# Designing a nanobody against a RelE/ParE family toxin

The target is a type II toxin-antitoxin system RelE/ParE family toxin from Anaerovibrio.

Target sequence: MYNIRFYEDENGISETREYIRSIISKQDKNNRIKANKINDYMKVLRANGTRAGKPFVKHIDGDIWELRPLDDRFMFALWTGQTFLILNHFVKKSQKTPKREIDKAKSMLKNYVGRIGRDE

Starting nanobody, numbered sequentially along the chain: QVQLQESGGGVVGPGGSLRLACAFSGRRFSDTFMAWFRQTPGEERDFVAAIDWKNGRTSYGDFVEGRFTITRDNAKNTVNLQMNFLKPEDTADYYCAAYVFEGGWEFRMYWGQGTQVTVSS

Predicted complex (target, then binder):
Amino acid sequence: MYNIRFYEDENGISETREYIRSIISKQDKNNRIKANKINDYMKVLRANGTRAGKPFVKHIDGDIWELRPLDDRFMFALWTGQTFLILNHFVKKSQKTPKREIDKAKSMLKNYVGRIGRDE
Amino acid sequence: QVQLQESGGGVVGPGGSLRLACAFSGRRFSDTFMAWFRQTPGEERDFVAAIDWKNGRTSYGDFVEGRFTITRDNAKNTVNLQMNFLKPEDTADYYCAAYVFEGGWEFRMYWGQGTQVTVSS
Repeated sequence: MYNIRFYEDENGISETREYIRSIISKQDKNNRIKANKINDYMKVLRANGTRAGKPFVKHIDGDIWELRPLDDRFMFALWTGQTFLILNHFVKKSQKTPKREIDKAKSMLKNYVGRIGRDE
Repeated sequence: QVQLQESGGGVVGPGGSLRLACAFSGRRFSDTFMAWFRQTPGEERDFVAAIDWKNGRTSYGDFVEGRFTITRDNAKNTVNLQMNFLKPEDTADYYCAAYVFEGGWEFRMYWGQGTQVTVSS
């Protein structure tokens, strides 16, 4: 079983956690479905890691993976041997992951490792 | 386990004020949003106000128009909703809710049983 951690910047701000908070504050049916799917997919990642495969996860580039609940996309990487780091979020607009989002995820991972290190 | 208990509902005339309180108990939460919602019969719940327990940041539903203020009391583990300039359309059941991130990744939403606010013309 893996641990999941959200990326936080130097000020303690996590864009992915803030996104999740924003959707659960909306009580309409669509946002409740989104929230439930995000929880379900996080449980699958925690239980199985990247061996979960499609439709749950997709390898993107290098260390970067993508968690795919409905139209939400969460970029993530294995930060340590047992901990996944959730990096950035975007909403799917096309079949391909935008290069900008991949570059952002790589930058965030590098920043986090530089600030926090790796526990191994 | 989380338990939420609302109080402070009642009947007031138009333009009046009420102060709702929500006490929560169970385990302590450092990464929690507390919120108020309201519901009239046959409708979905409307977002009223929220406060980030950690940093005190607040947000409000559009219909509030500056009339309500959400605050927290860390010592008492309570969240308060000061409601001023009440209108008949504010008549509803008011629910306290807590959004909790368990283990830093799984979020759950807990609800109180509600307290009735009636603004009679």

All structures and outcomes here are computed, not measured, and come from assessing predicted interfaces.

## CDR3 and the target's helices

Problem: Is the G103R design predicted to be a poorer binder than the reference, the best design so far?

Solution: No, an equivalent one, so the starting nanobody remains the reference. Gly103 in CDR3 only grazes the target's Ile4, whereas arginine sits near the target's Arg46, a like charge. The binder's Tyr99 also gains a hydrogen bond to the target's Ser25, and the two effects may cancel.

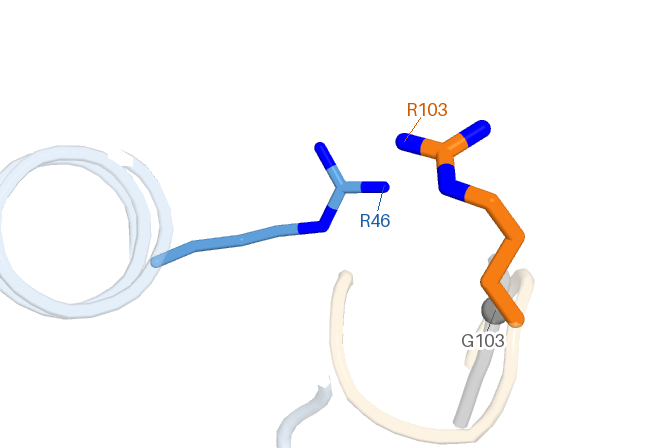
G103R near the target's Arg46, with the old side chain in gray, the new one in orange and target residues in blue. Dashes in these pictures mark polar contacts in a single prediction; the text goes by what most predictions agree on, which may be fewer bonds.

Problem: After E106V, does the modelled nanobody bind more or less avidly?

Solution: Less avidly, it seems, and we keep glutamate. The binder's Glu106 forms a salt bridge with the target's Lys43, which uncharged valine cannot do. That loss is a likely cause, though the new complex is too uncertain to inspect.

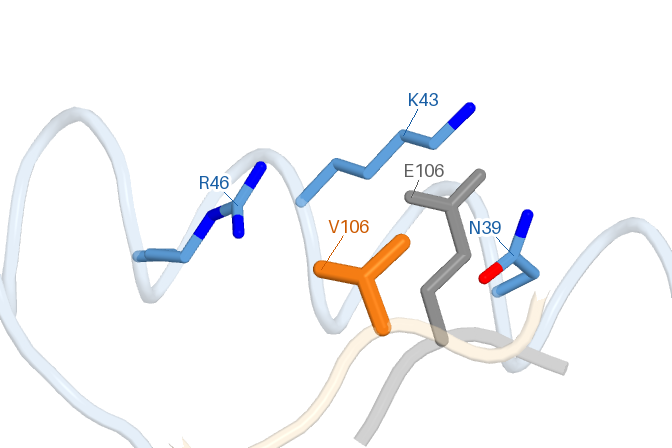
E106V with the target's Asn39, Lys43 and Arg46.

Problem: Would Y99E be expected to disrupt binding?

Solution: No, it enhances predicted binding and gives us a new reference. Tyr99 in CDR3 rests against the target's Ile24 and Ser25. Glutamate instead packs against the target's Arg21, forms a salt bridge with it and hydrogen-bonds to Ser25. The binder's Ser59 gains a hydrogen bond to Arg21 too. A slimmer side chain that reaches this arginine may fit better than the ring.

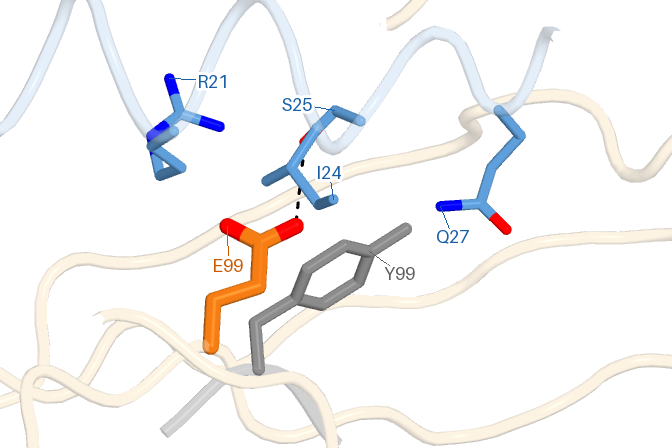
Y99E with the target's Arg21, Ile24, Ser25 and Gln27.

Problem: Does E106D make a better binder in the prediction?

Solution: No, a far worse one, and Glu106 stays. Aspartate keeps the negative charge but is one carbon shorter, so it may struggle to reach the target's Lys43. With no reliable model of this complex, that remains an inference.

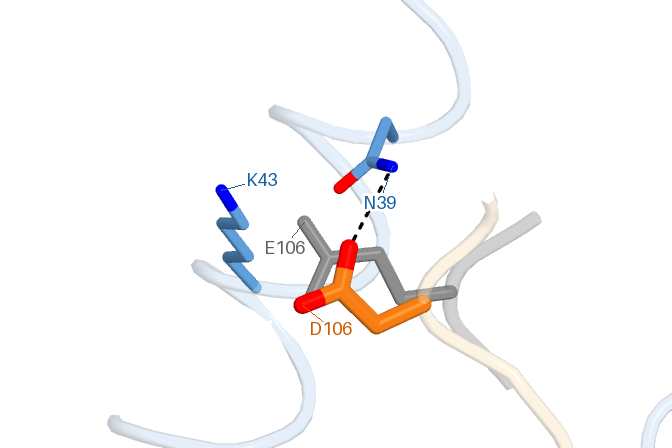
E106D with the target's Asn39 and Lys43.

Problem: Going by the predictions, should F107R be avoided?

Solution: Yes, computed binding drops sharply, so we discard it. Phe107 in CDR3 lies against the target's Ile20 and Ile24, and its backbone hydrogen-bonds to the target's Asn39. A charge is probably unwelcome on those oily side chains, although the new design cannot be placed with confidence.

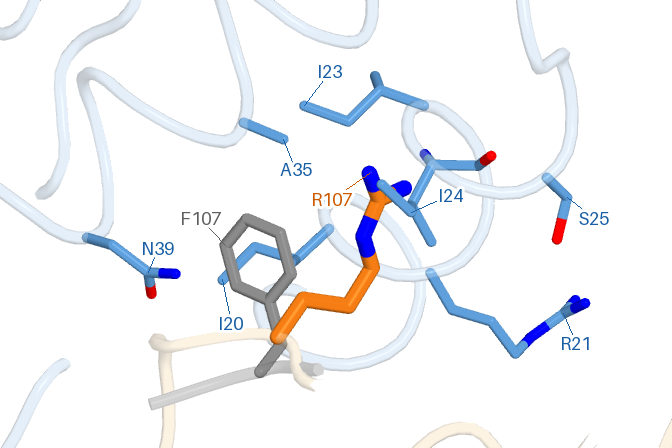
F107R laid onto the earlier design's pose, with the target's Ile20, Arg21, Ile23, Ile24, Ser25, Ala35 and Asn39.

Problem: Is the F101V design a poorer predicted binder than the reference?

Solution: Yes, much poorer, and Phe101 is retained. Its ring, in CDR3, spans the target's Phe6, Arg17 and Ile20. Valine is hydrophobic too, but presumably too small to cover them. How this design would sit on the target is unclear.

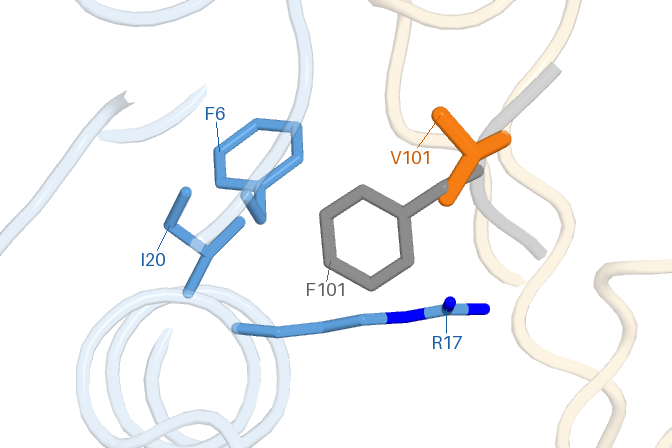
F101V with the target's Phe6, Arg17 and Ile20.

## CDR1

Problem: After D31Y, is the nanobody expected to bind more or less avidly?

Solution: Far less avidly, it seems, so the reference stands. The binder's Asp31 lies near the target's Glu8, and removing that like charge might sound helpful. In the starting complex, however, Asp31 forms salt bridges with the target's Arg17 and Arg21. A small acid may suit this neighborhood better than a bulky ring, but there is no dependable pose to confirm it.

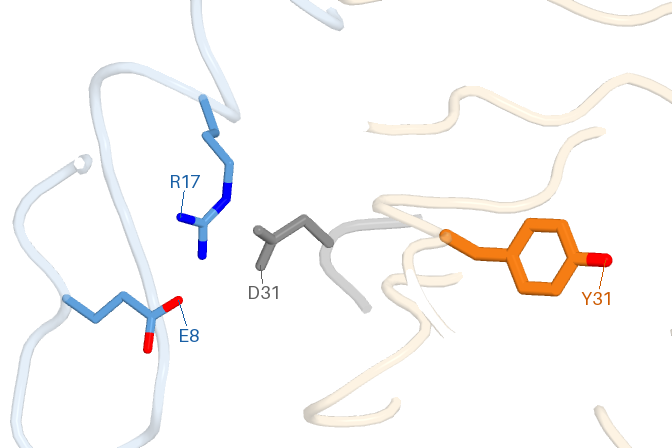
D31Y laid onto the earlier design's pose, with the target's Glu8 and Arg17.

Problem: Would F33W disrupt binding in the model?

Solution: No, it enhances predicted binding, and the reference now carries Y99E and F33W. The binder's Phe33 touches the target's Glu18 and Arg21, while tryptophan touches only Arg21. Its larger, electron-rich ring may be a better partner for arginine, though the contacts alone do not explain the gain.

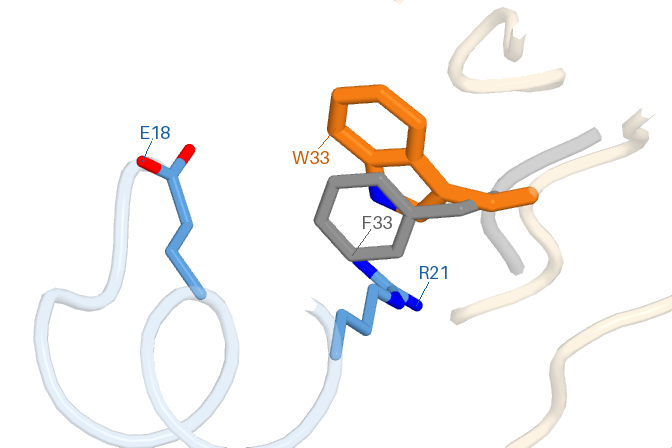
F33W with the target's Glu18 and Arg21.

## CDR3 around the target's Arg17 and Arg21

Problem: Does F101I make a better predicted binder?

Solution: No, a much worse one, and we set it aside. Isoleucine keeps the contacts of the binder's Phe101 with the target's Phe6 and Arg17 but loses Ile20. Elsewhere, the binder's Asp31, Glu99 and Phe107 lose contacts with Arg17, Ser25 and Ile24, respectively. New links from the binder's Asp52 to Arg21 and Phe107 to Phe6 apparently do not compensate. As with valine, a smaller, branched side chain seems unable to replace the ring.

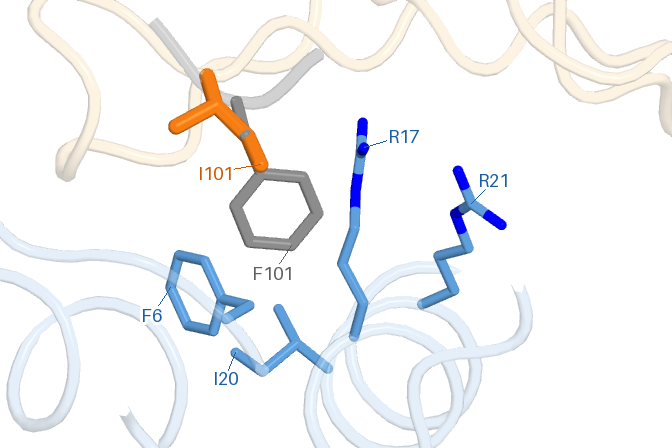
F101I with the target's Phe6, Arg17, Ile20 and Arg21.

Problem: Should E99L be avoided?

Solution: No, it boosts predicted binding and joins F33W in the new reference. In the preceding complex, the binder's Glu99 only hydrogen-bonds to the target's Ser25. Leucine packs against the target's Arg21 and Ile24 instead. The binder's Asp52 gains a salt bridge to Arg21, and its Trp105 and Glu106 gain packing on Phe6 and Lys43, though its Phe107 leaves Ile24. Position 99 thus seems to favor a medium-sized side chain, with hydrophobic fit counting for more than charge.

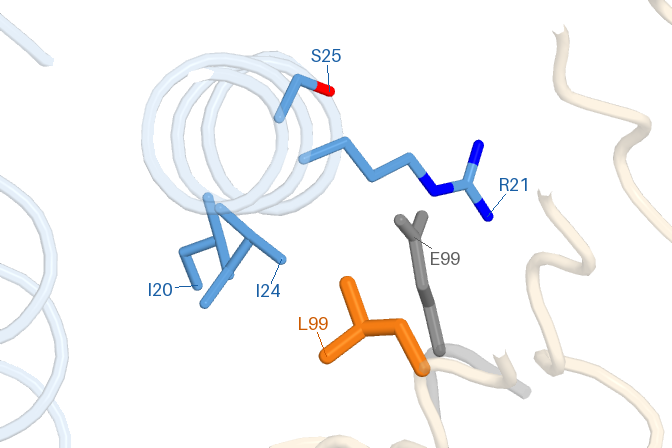
E99L with the target's Ile20, Arg21, Ile24 and Ser25.

## CDR2 and CDR3 across the interface

Problem: Is the W53R design modelled as a poorer binder than the reference?

Solution: Yes, a poorer one, so Trp53 stays. This CDR2 residue has no consistent contact with the target. Arginine forms a salt bridge with the target's Glu8 but also approaches its positive Arg17, while the binder's Phe107 regains Ile24. Repulsion, or losing a tryptophan that may support the loop, could outweigh those gains.

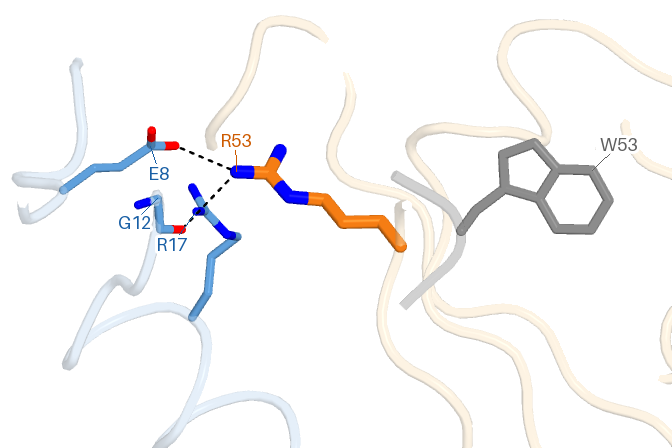
W53R with the target's Glu8, Gly12 and Arg17.

Problem: After G104Q, is predicted binding more or less avid?

Solution: Much less avid, it seems, and we keep glycine. Gly104 in CDR3 just brushes the target's Phe6. Glutamine skims the target's Ile4, Arg5 and Phe6, and the binder's Phe107 again reaches Ile24. These contacts do not account for the drop. Perhaps the loop needs glycine's backbone freedom, or has little room beside the target's strand.

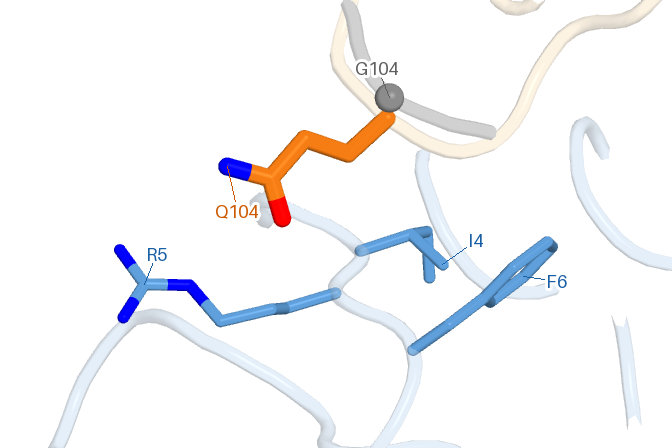
G104Q with the target's Ile4, Arg5 and Phe6.

Problem: Would F107M be expected to disrupt binding?

Solution: Yes, modelled binding is badly disrupted, so Phe107 remains. Both side chains pack against the target's Ile20, Ala35, Ile38 and Asn39, and the backbone hydrogen bond to Asn39 survives. Yet the binder's Trp105 loses its packing on Phe6, as does its Glu106 on Lys43. A rigid ring may brace this stretch of CDR3 in a way that neither flexible methionine nor arginine can.

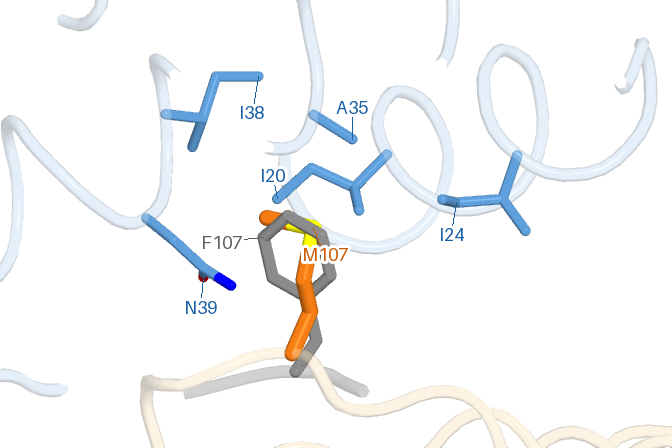
F107M with the target's Ile20, Ile24, Ala35, Ile38 and Asn39.

Problem: Does M109L improve the computed binding?

Solution: Yes, it does, and the change enters the reference. At this CDR3 position, methionine and leucine both pack against the target's Ile24, so the contacts leave the gain unexplained. Leucine is less flexible and may give up less freedom on settling there.

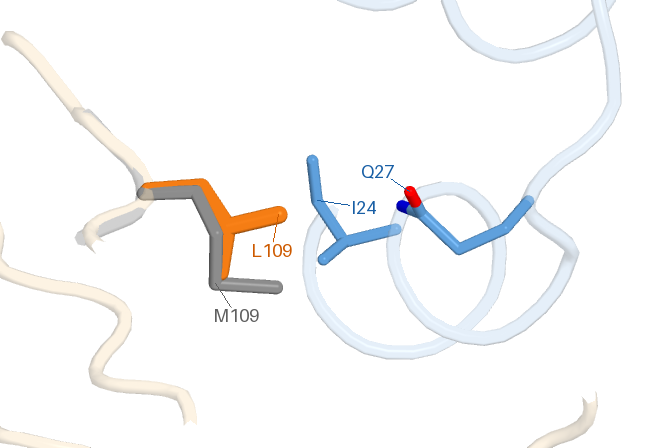
M109L with the target's Ile24 and Gln27.

Problem: Should K54R be avoided?

Solution: Not necessarily; it is predicted to be about neutral, and the reference keeps Lys54. That CDR2 lysine makes no lasting target contact. Arginine forms a salt bridge with the target's Glu8 and a hydrogen bond to the backbone of its Gly12, while the binder's Arg57 gains packing on the target's Ile13. As at position 53, the new arginine also nears the target's Arg17, which may offset the benefit.

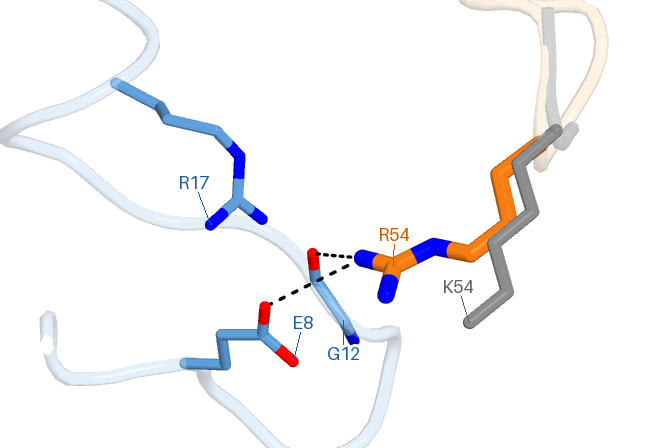
K54R with the target's Glu8, Gly12 and Arg17.

## The whole interface

The best design carries F33W, Y99L (by way of glutamate) and M109L. It is predicted to bind far better than the starting nanobody, with a confidently modelled interface.

Final sequence: QVQLQESGGGVVGPGGSLRLACAFSGRRFSDTWMAWFRQTPGEERDFVAAIDWKNGRTSYGDFVEGRFTITRDNAKNTVNLQMNFLKPEDTADYYCAALVFEGGWEFRLYWGQGTQVTVSS

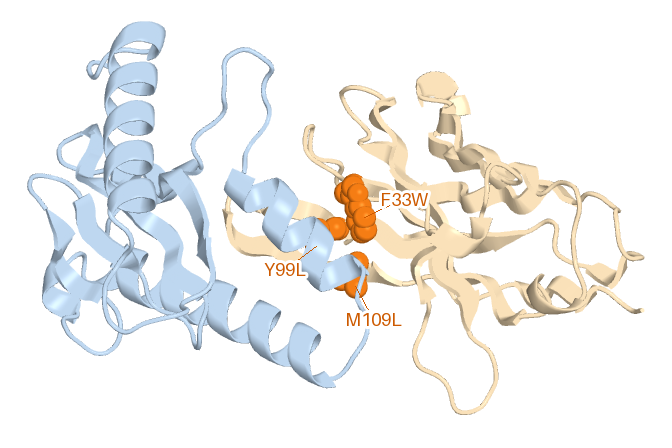
The final complex, with the target in pale blue, the binder in pale orange and side chains that differ from the start as orange spheres.

What does this target want? The predictions favor an aromatic core in CDR3: Phe101 against the target's Phe6, Arg17 and Ile20, and Phe107 against Ile20, Ala35, Ile38 and Asn39. The binder's Trp105 covers Ile4, Phe6, Met42, Lys43 and Arg46, though no design tests it. Leucines are favored at binder positions 99 and 109, beside the target's Ile24, and tryptophan at 33, against Arg21 and Ser25.

Around this core, the predictions favor a full-length glutamate at binder position 106 for the target's Lys43. The binder's Asp52, Arg57 and framework Glu44 pair with the target's Arg21, Glu18 and Arg32, respectively, and other framework residues pack around Ser25 and Gln27; these too are untested.

The predictions argue against giving up the ring at binder position 101 or 107, shortening or neutralizing Glu106, and placing tyrosine at 31, arginine at 53 or glutamine at 104. They show no advantage in adding arginine near the target's own Arg17 or Arg46, even when it brings a new salt bridge.